The target is the PHD finger protein ALFIN-LIKE from rosids, possibly a single domain of it.

Target sequence: MAPKPRTVKEIFKDYRGRRTALINALTRDADQVYDLCDPEKENLCLYGHSDESWEVCLPEEQVPTDIPEPALGINFGREGINRSDWFRMVAMHSDSWLVCVAYYFGFSLNSNERAQLFNLMNNLPNISEVVANWKPDGDKSTKNSGNNSRGNTQVSVFL

Starting binder: MNIYEKFIKKIERAEKQMKKAIIKAAKRNGLDDGEEVKEIKEEAKEIFEQRLSNYKKIVKEMKKK

Predicted starting complex, target first:
Amino acid sequence: MAPKPRTVKEIFKDYRGRRTALINALTRDADQVYDLCDPEKENLCLYGHSDESWEVCLPEEQVPTDIPEPALGINFGREGINRSDWFRMVAMHSDSWLVCVAYYFGFSLNSNERAQLFNLMNNLPNISEVVANWKPDGDKSTKNSGNNSRGNTQVSVFL
Amino acid sequence: MNIYEKFIKKIERAEKQMKKAIIKAAKRNGLDDGEEVKEIKEEAKEIFEQRLSNYKKIVKEMKKK
């Protein structure tokens, strides 16, 4: 059982893990997420976990939890909206939730520490920016296959 | 109301609930309703309002395409 993050460094590490999970869900695993978010089902949420895994499921019933619930209804109707816009909009929901989780863990930080945490978070592109710039075919050229320590092939600068 | 406007309202509701959750957690952990809770409220308000403003601009551009 992992302890709750308490310091700026620990909270930012937790934030990065959940951010990576949500980016993967909305880029690498987008087809799976799109299929799971059936508009005919009850309001679903997208969770990003600190271990970089993601999950689409019903919200937790217990209101007082250790972590705020994601925005409900990511499986909203998709008629009249293209797939790219749908993902961009879900990414904006995820951005809001991700910030809230960081602040939720940071309630015991002082003002200077909260400012430090927010600056660290702001130095990374938010999820909606990453999703807006995602190119599915380019990942193989930038994927670290381990032994490519010499860098300068056609390395995509696409983060 | 169209789908884009419904989406913005969902984010607004979610951010209000998230702000409430932050304040509730602070009180559960011994912070009173004094100056520190007030400071946290104002910080959260500024951050979420700025983000919401940006999202409204992006959604407005989506609607025009």

The structures are predicted, not measured, and each effect on binding is a computed judgment of how well a structure prediction model scored the interface.

## E15D/F48V

Take the starting binder as the first reference. On its helix 1, Glu15 touches target Ser96 and hydrogen-bonds to it; on helix 2, Phe48 lies against target Val99 and Cys100. What does shortening both side chains do?

The variant ranks lower, so the reference stands. Asp15 now only grazes target Cys100, and Val48 has no lasting contact. Both new side chains are shorter, which probably leaves them out of reach, though the pair can't be separated.

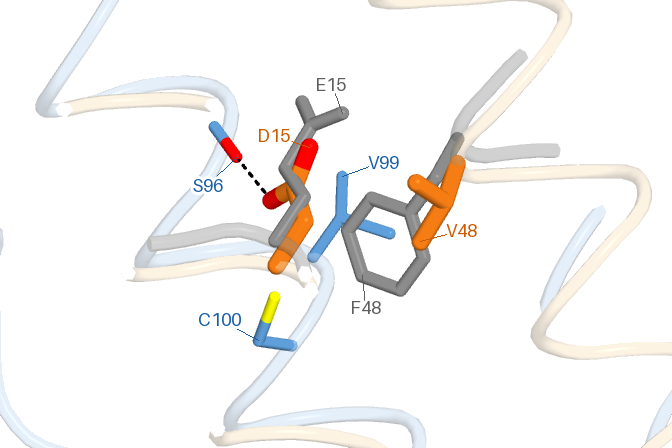
E15D/F48V near target Ser96, Val99 and Cys100, with the old side chains gray, the new ones orange and the target's residues blue. Each close-up shows one of several predicted models, with close polar atoms joined by dashes; a bond that most other predictions lack is treated as absent in the text.

## I40T/E43V

Two helix 2 residues sit near target Arg114: Ile40 rests against it, and Glu43 forms a salt bridge with it. How does the variant with Thr40 and Val43 fare?

It ranks lower, and the reference is kept. Thr40 touches target Tyr103 and Phe107, with a backbone hydrogen bond to Tyr103, and Val43 also meets Tyr103. Neither renews the contact with Arg114. Val has no charge to pair with that arginine, a likely part of the cost.

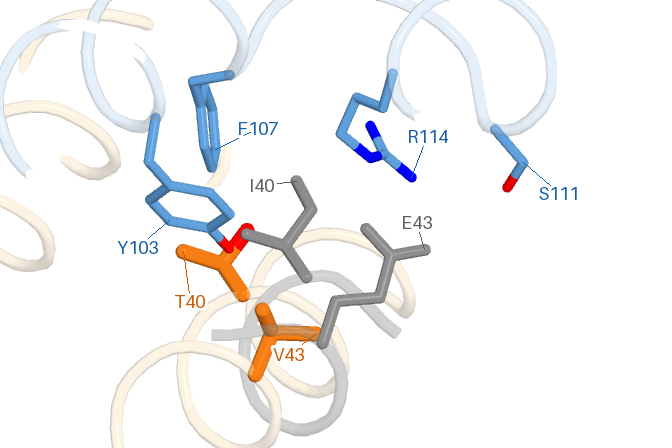
I40T/E43V with target Tyr103, Phe107, Ser111 and Arg114.

## E15P/M62S

Glu15 is again the residue bonded to target Ser96. Met62, near the end of helix 2, covers target Asp85, Arg88 and Met89. What if they become Pro and Ser?

This variant also ranks lower and is set aside. Pro15 finds no lasting partner on the target, while Ser62 keeps only Asp85, through a hydrogen bond. Ser is small and polar, so it probably can't replace the broad, greasy contact of Met, but the loss at position 15 may matter as much.

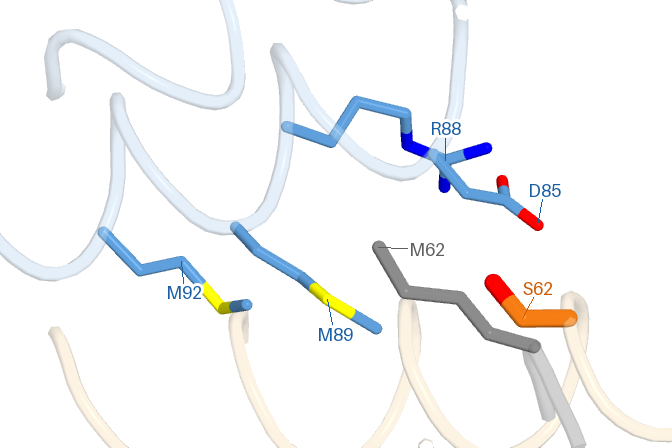
M62S with target Asp85, Arg88, Met89 and Met92.

## Y4M/I47W

Tyr4, on helix 1, touches target Ile81 and Met89 and hydrogen-bonds to Asp85. Ile47, on helix 2, touches target Tyr103 and Phe118. Does a variant with Met4 and the much larger Trp47 gain?

No: it ranks lower, and the reference holds. Trp47 does reach more of the target, adding Val99, Leu117 and Met121. Met4, however, touches only Asp85. Its side chain can't form Tyr's hydrogen bond, which may outweigh the extra contact at position 47.

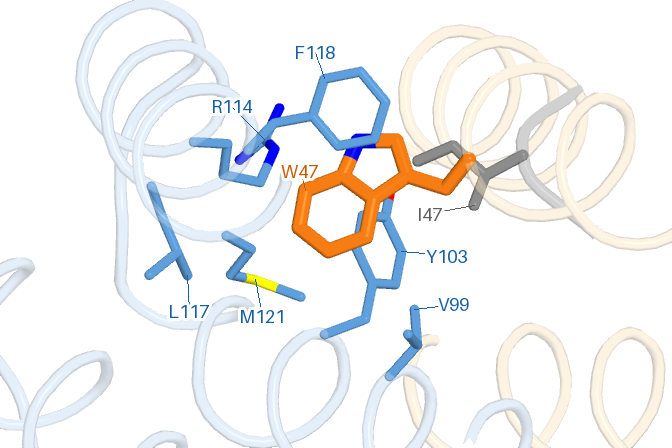
I47W with target Val99, Tyr103, Arg114, Leu117, Phe118 and Met121.

## I47L/Y55G/I58Y

Three helix 2 residues change here. Ile47 touches target Tyr103 and Phe118, Tyr55 touches Met92, and Ile58 touches Arg88 and Met92. Where does the variant land?

Below the reference: it ranks lower and isn't carried forward. Leu47 keeps its partners and adds target Val99, and Tyr58 moves to Asp85 and Met89, with a hydrogen bond to Asp85. Gly55 hardly meets Met92. Having no side chain, Gly is a plausible weak point, though not an isolated one.

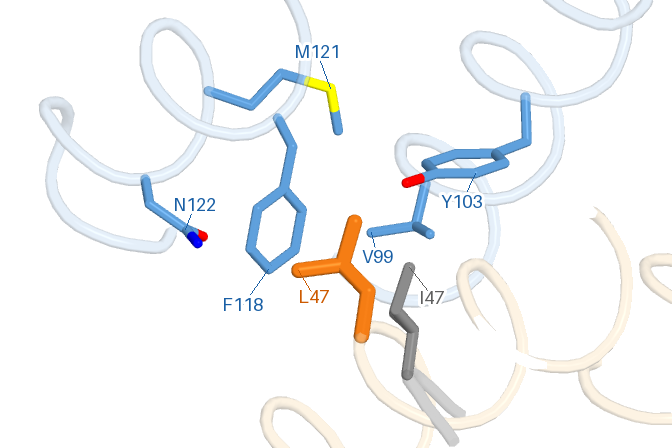
I47L with target Val99, Tyr103, Phe118, Met121 and Asn122.

## K6Y/I11L/I58L

In the reference, Lys6 on helix 1 has no lasting contact. Ile11 touches target Met92 and His93, and Ile58 touches Arg88 and Met92. What do Tyr6, Leu11 and Leu58 change?

Almost nothing: the variant ranks about level, and the reference is retained. Tyr6 meets target Phe76, Leu11 keeps both partners, and Leu58 keeps Met92 but not Arg88. Ile and Leu are alike in size and greasiness, which may explain part of the even result.

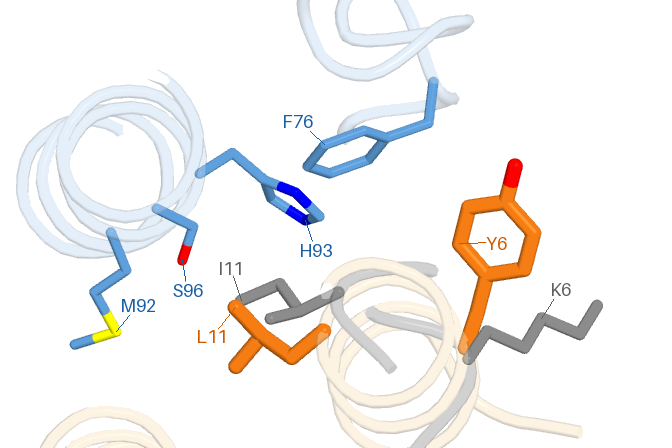
K6Y/I11L with target Phe76, Met92, His93 and Ser96.

## I3V/K6Y/M18Y

All three positions are on helix 1. Ile3 touches target Phe76, Lys6 touches nothing steadily, and Met18 lies against Ser96, Trp97 and Cys100. What follows from Val3, Tyr6 and Tyr18?

The variant ranks far higher and becomes the reference, with all three replacements carried forward. Tyr18 keeps Met's partners, adds target Pro70 and Ala71, and hydrogen-bonds to His93 and to the backbone of Ala71. Val3 shifts to Gly80 and Ile81, and Tyr6 just brushes Phe76. Tyr18 offers both a ring and a polar hydroxyl, a likely source of the predicted gain, but the three changes came together.

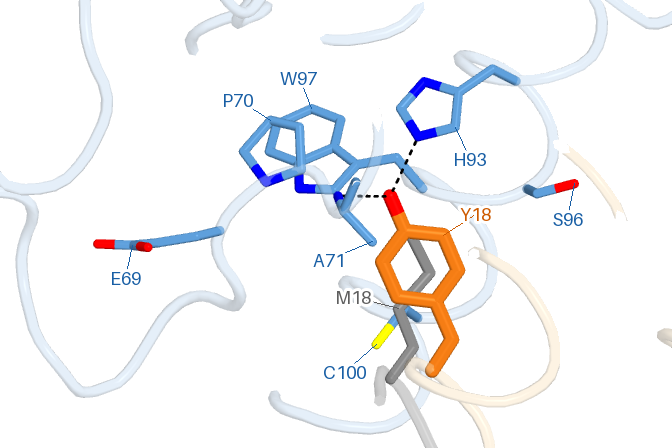
M18Y with target Glu69, Pro70, Ala71, His93, Ser96, Trp97 and Cys100.

## I11T/Y55H

In the new reference, Ile11 and Tyr55 approach target Met92 from different helices. Can Thr11 and His55 do the same work?

The computed answer is a large drop: the variant ranks far lower and is dropped. His55 still touches Met92, but Thr11 has no lasting contact. Thr is smaller and more polar than Ile, so it probably suits this greasy spot poorly.

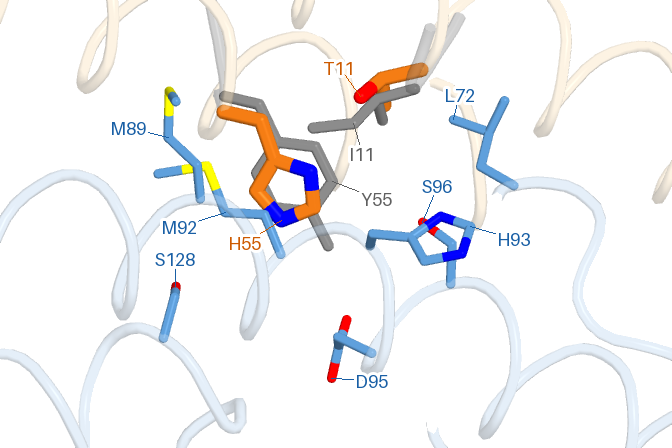
I11T/Y55H with target Leu72, Met89, Met92, His93, Asp95, Ser96 and Ser128.

## R51Y/V59W

On helix 2, Arg51 touches target Val99, and Val59 touches Met89 and Met92. Is there room for Tyr51 and Trp59?

The variant ranks far lower, leaving the reference unchanged. The model places neither new side chain with confidence, so there are no contacts to interpret. Trp is much bulkier than Val, and crowding is possible, but that remains a guess.

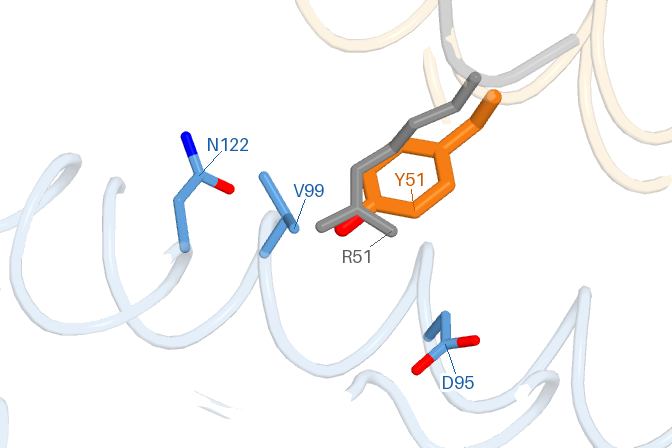
R51Y with target Asp95, Val99 and Asn122.

## N29L/I58L

Asn29, near the end of helix 1, touches target Phe107; Ile58 touches Met92. Does Leu serve at both places?

Again the variant ranks far lower, and the reference stays. Yet Leu29 still touches Phe107 and Leu58 still touches Met92, so the direct contacts don't explain the fall. I58L was also part of the earlier variant that ranked about level, which turns some suspicion toward N29L without settling it.

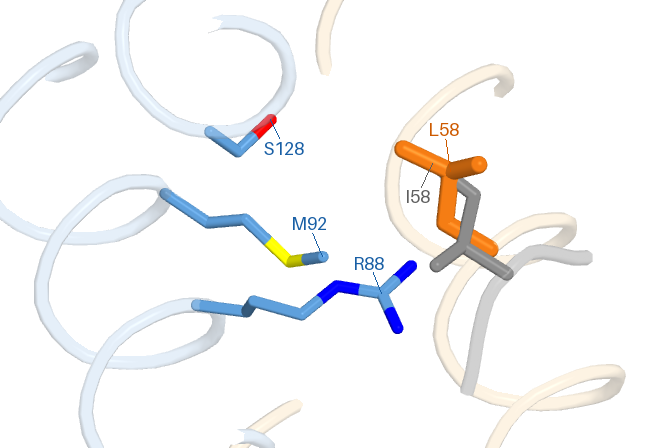
I58L with target Arg88, Met92 and Ser128.

## E15Q/M62Y

Glu15 still holds target Ser96, and Met62 still covers Asp85, Arg88 and Met89. What happens with Gln15, which is similar in size but uncharged, and the aromatic Tyr62?

The variant ranks lower and isn't adopted. Gln15 keeps the hydrogen bond to Ser96 but little else, and Tyr62 touches only Arg88. Tyr's ring is stiffer than Met's flexible chain, which may be why it covers less here.

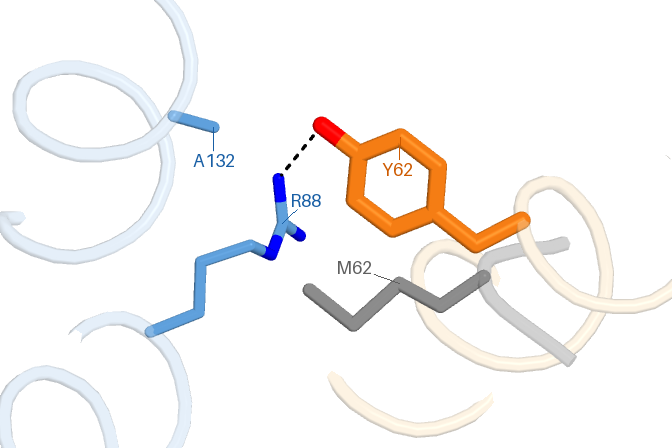
M62Y with target Arg88 and Ala132, the old binder laid onto the new pose.

## K10I/A25W

Lys10 touches target Leu72, and the small Ala25 sits against Tyr104 and Phe107, both from helix 1. How does the interface take Ile10 and Trp25?

Badly, by prediction: the variant ranks far lower, and the reference remains. Ile10 turns to target His93, and Trp25 keeps Phe107 but loses Tyr104. Contacts from binder residues Val3, Ile22 and Ile47 thin out as well. Trp is far larger than Ala and may push the helix away.

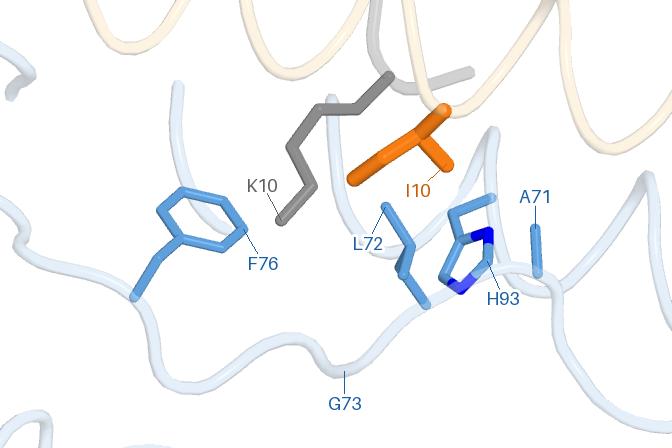
K10I with target Ala71, Leu72, Gly73, Phe76 and His93.

## Y18F/A44M/I58F

Tyr18 has the wide contacts and two hydrogen bonds described above. Ala44, on helix 2, touches target Tyr103 and makes a backbone hydrogen bond to it, and Ile58 touches Met92. What do Phe18, Met44 and Phe58 bring?

The variant ranks far lower, so nothing is carried over. Phe58 gains target Arg88 and Met89, and Met44 keeps touching Tyr103 but without the hydrogen bond. Phe18 touches only Cys100 and Tyr103. Phe lacks Tyr's hydroxyl, so it can't make those hydrogen bonds, a probable share of the loss.

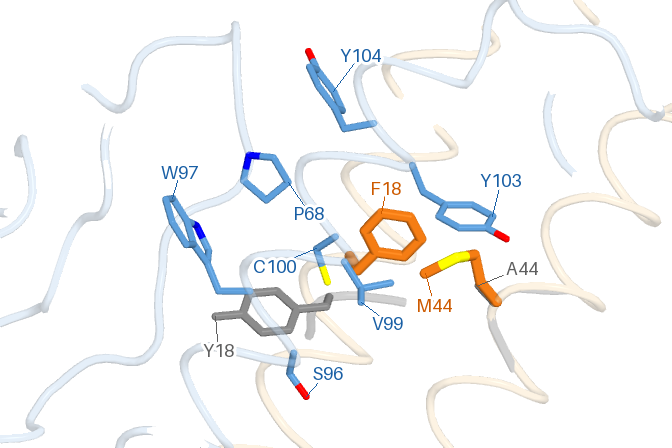
Y18F/A44M with target Pro68, Ser96, Trp97, Val99, Cys100, Tyr103 and Tyr104.

## I11L/A21E

Ile11 touches target Met92, and Ala21 touches Tyr104. What comes of Leu11 and a charged Glu21?

The variant ranks higher and becomes the reference, now with Leu11 and Glu21. Leu11 touches target His93 as well as Met92, while Glu21 barely meets Tyr104. Leu keeps the greasy character that Thr11 lacked, which may help; what Glu21 adds isn't visible in the contacts.

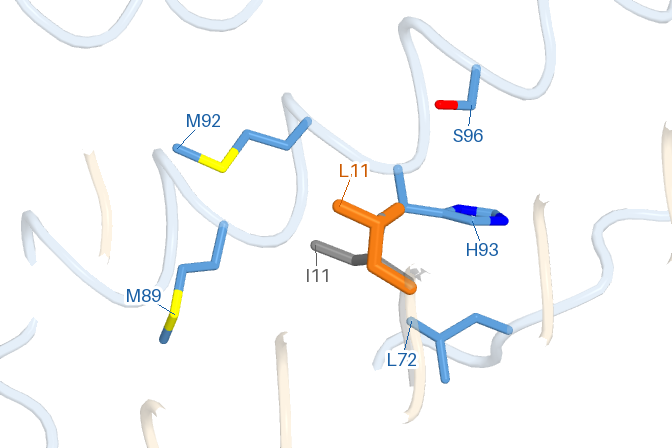
I11L with target Leu72, Met89, Met92, His93 and Ser96.

## I22L/A25K

Ile22 touches target Cys100, Tyr103 and Phe107, and Ala25 again meets Tyr104 and Phe107. Does the variant with Leu22 and Lys25 hold its place?

It ranks far lower, and the reference stays. This is puzzling, since Leu22 keeps every partner and adds Tyr104, and Lys25 keeps both of its own. The contacts don't account for the fall. Lys, like Trp before it, is much larger than Ala, and size may be the trouble at position 25.

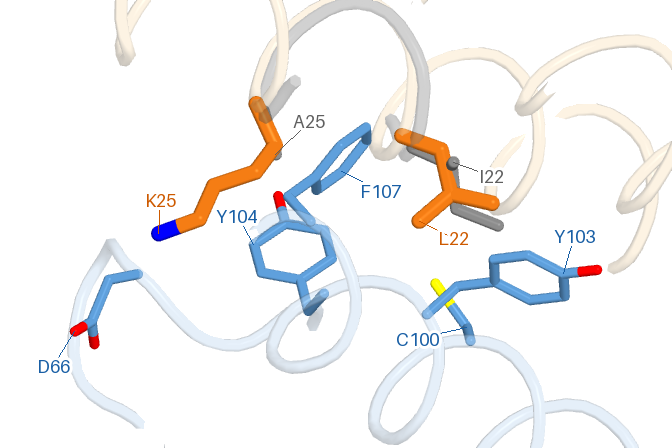
I22L/A25K with target Asp66, Cys100, Tyr103, Tyr104 and Phe107.

## A14L/Y55I

Ala14, on helix 1, touches target Ala71. Tyr55 touches Met92 and Asp95 and hydrogen-bonds to Asp95. What if they become Leu and Ile?

The variant ranks higher, and both replacements are carried forward. Leu14 reaches target His93 as well as Ala71. Ile55 keeps Met92 but gives up Asp95. The larger, greasy Leu probably repays that loss, though the two changes weren't tried apart.

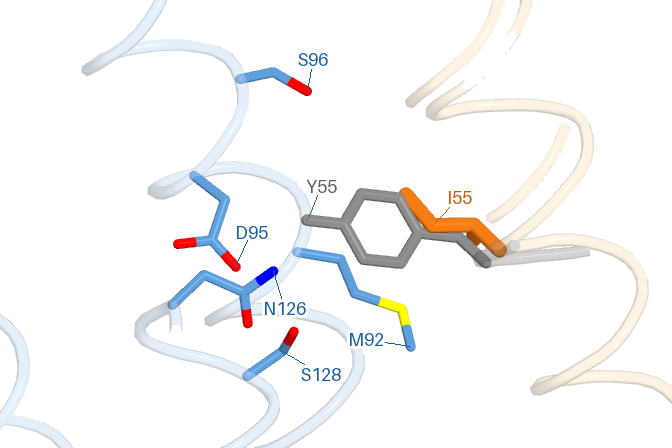
Y55I with target Met92, Asp95, Ser96, Asn126 and Ser128.

This last reference is the best design overall, and it ranks far higher than the starting binder. It carries I3V/K6Y/I11L/A14L/M18Y/A21E/Y55I.

Final binder: MNVYEYFIKKLERLEKQYKKEIIKAAKRNGLDDGEEVKEIKEEAKEIFEQRLSNIKKIVKEMKKK

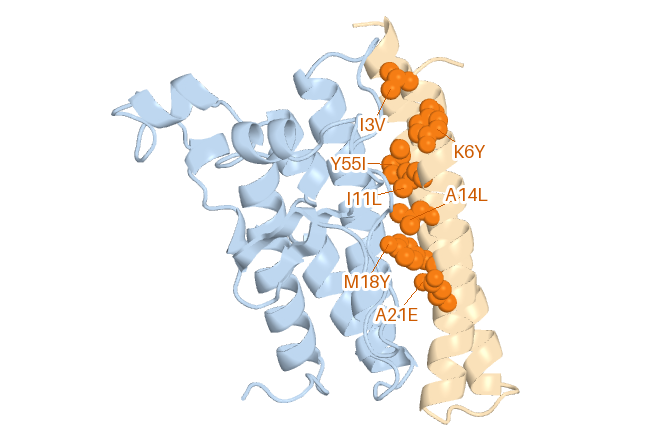
The whole final complex, with the target pale blue, the binder pale orange and the side chains that differ from the start shown as orange spheres.

## What this target wants from a binder

The predictions favor two helices with a greasy core and a few well-placed polar groups.

On helix 1, position 18 favors Tyr, which combines a ring with hydrogen bonding. Position 11 favors Leu, or at least a greasy side chain, near target Met92 and His93, and Leu also does well at 14. Position 15 is best left as Glu, facing Ser96: Asp, Pro and Gln all came in lower-ranked variants, each with a partner change. Position 25 seems to need something as small as Ala beside Tyr104 and Phe107.

On helix 2, keep Glu43 for target Arg114, Phe48 for Val99, and Met62 for Asp85, Arg88 and Met89. Position 55 accepts Ile against Met92, while Gly and His came in lower-ranked variants.

Avoid bulk at 25, polar Thr at 11, and the untested assumption that more contact means better binding: Trp47 touched more of the target, yet its variant ranked lower. Most of these lessons rest on joint changes, so they are leads rather than rules.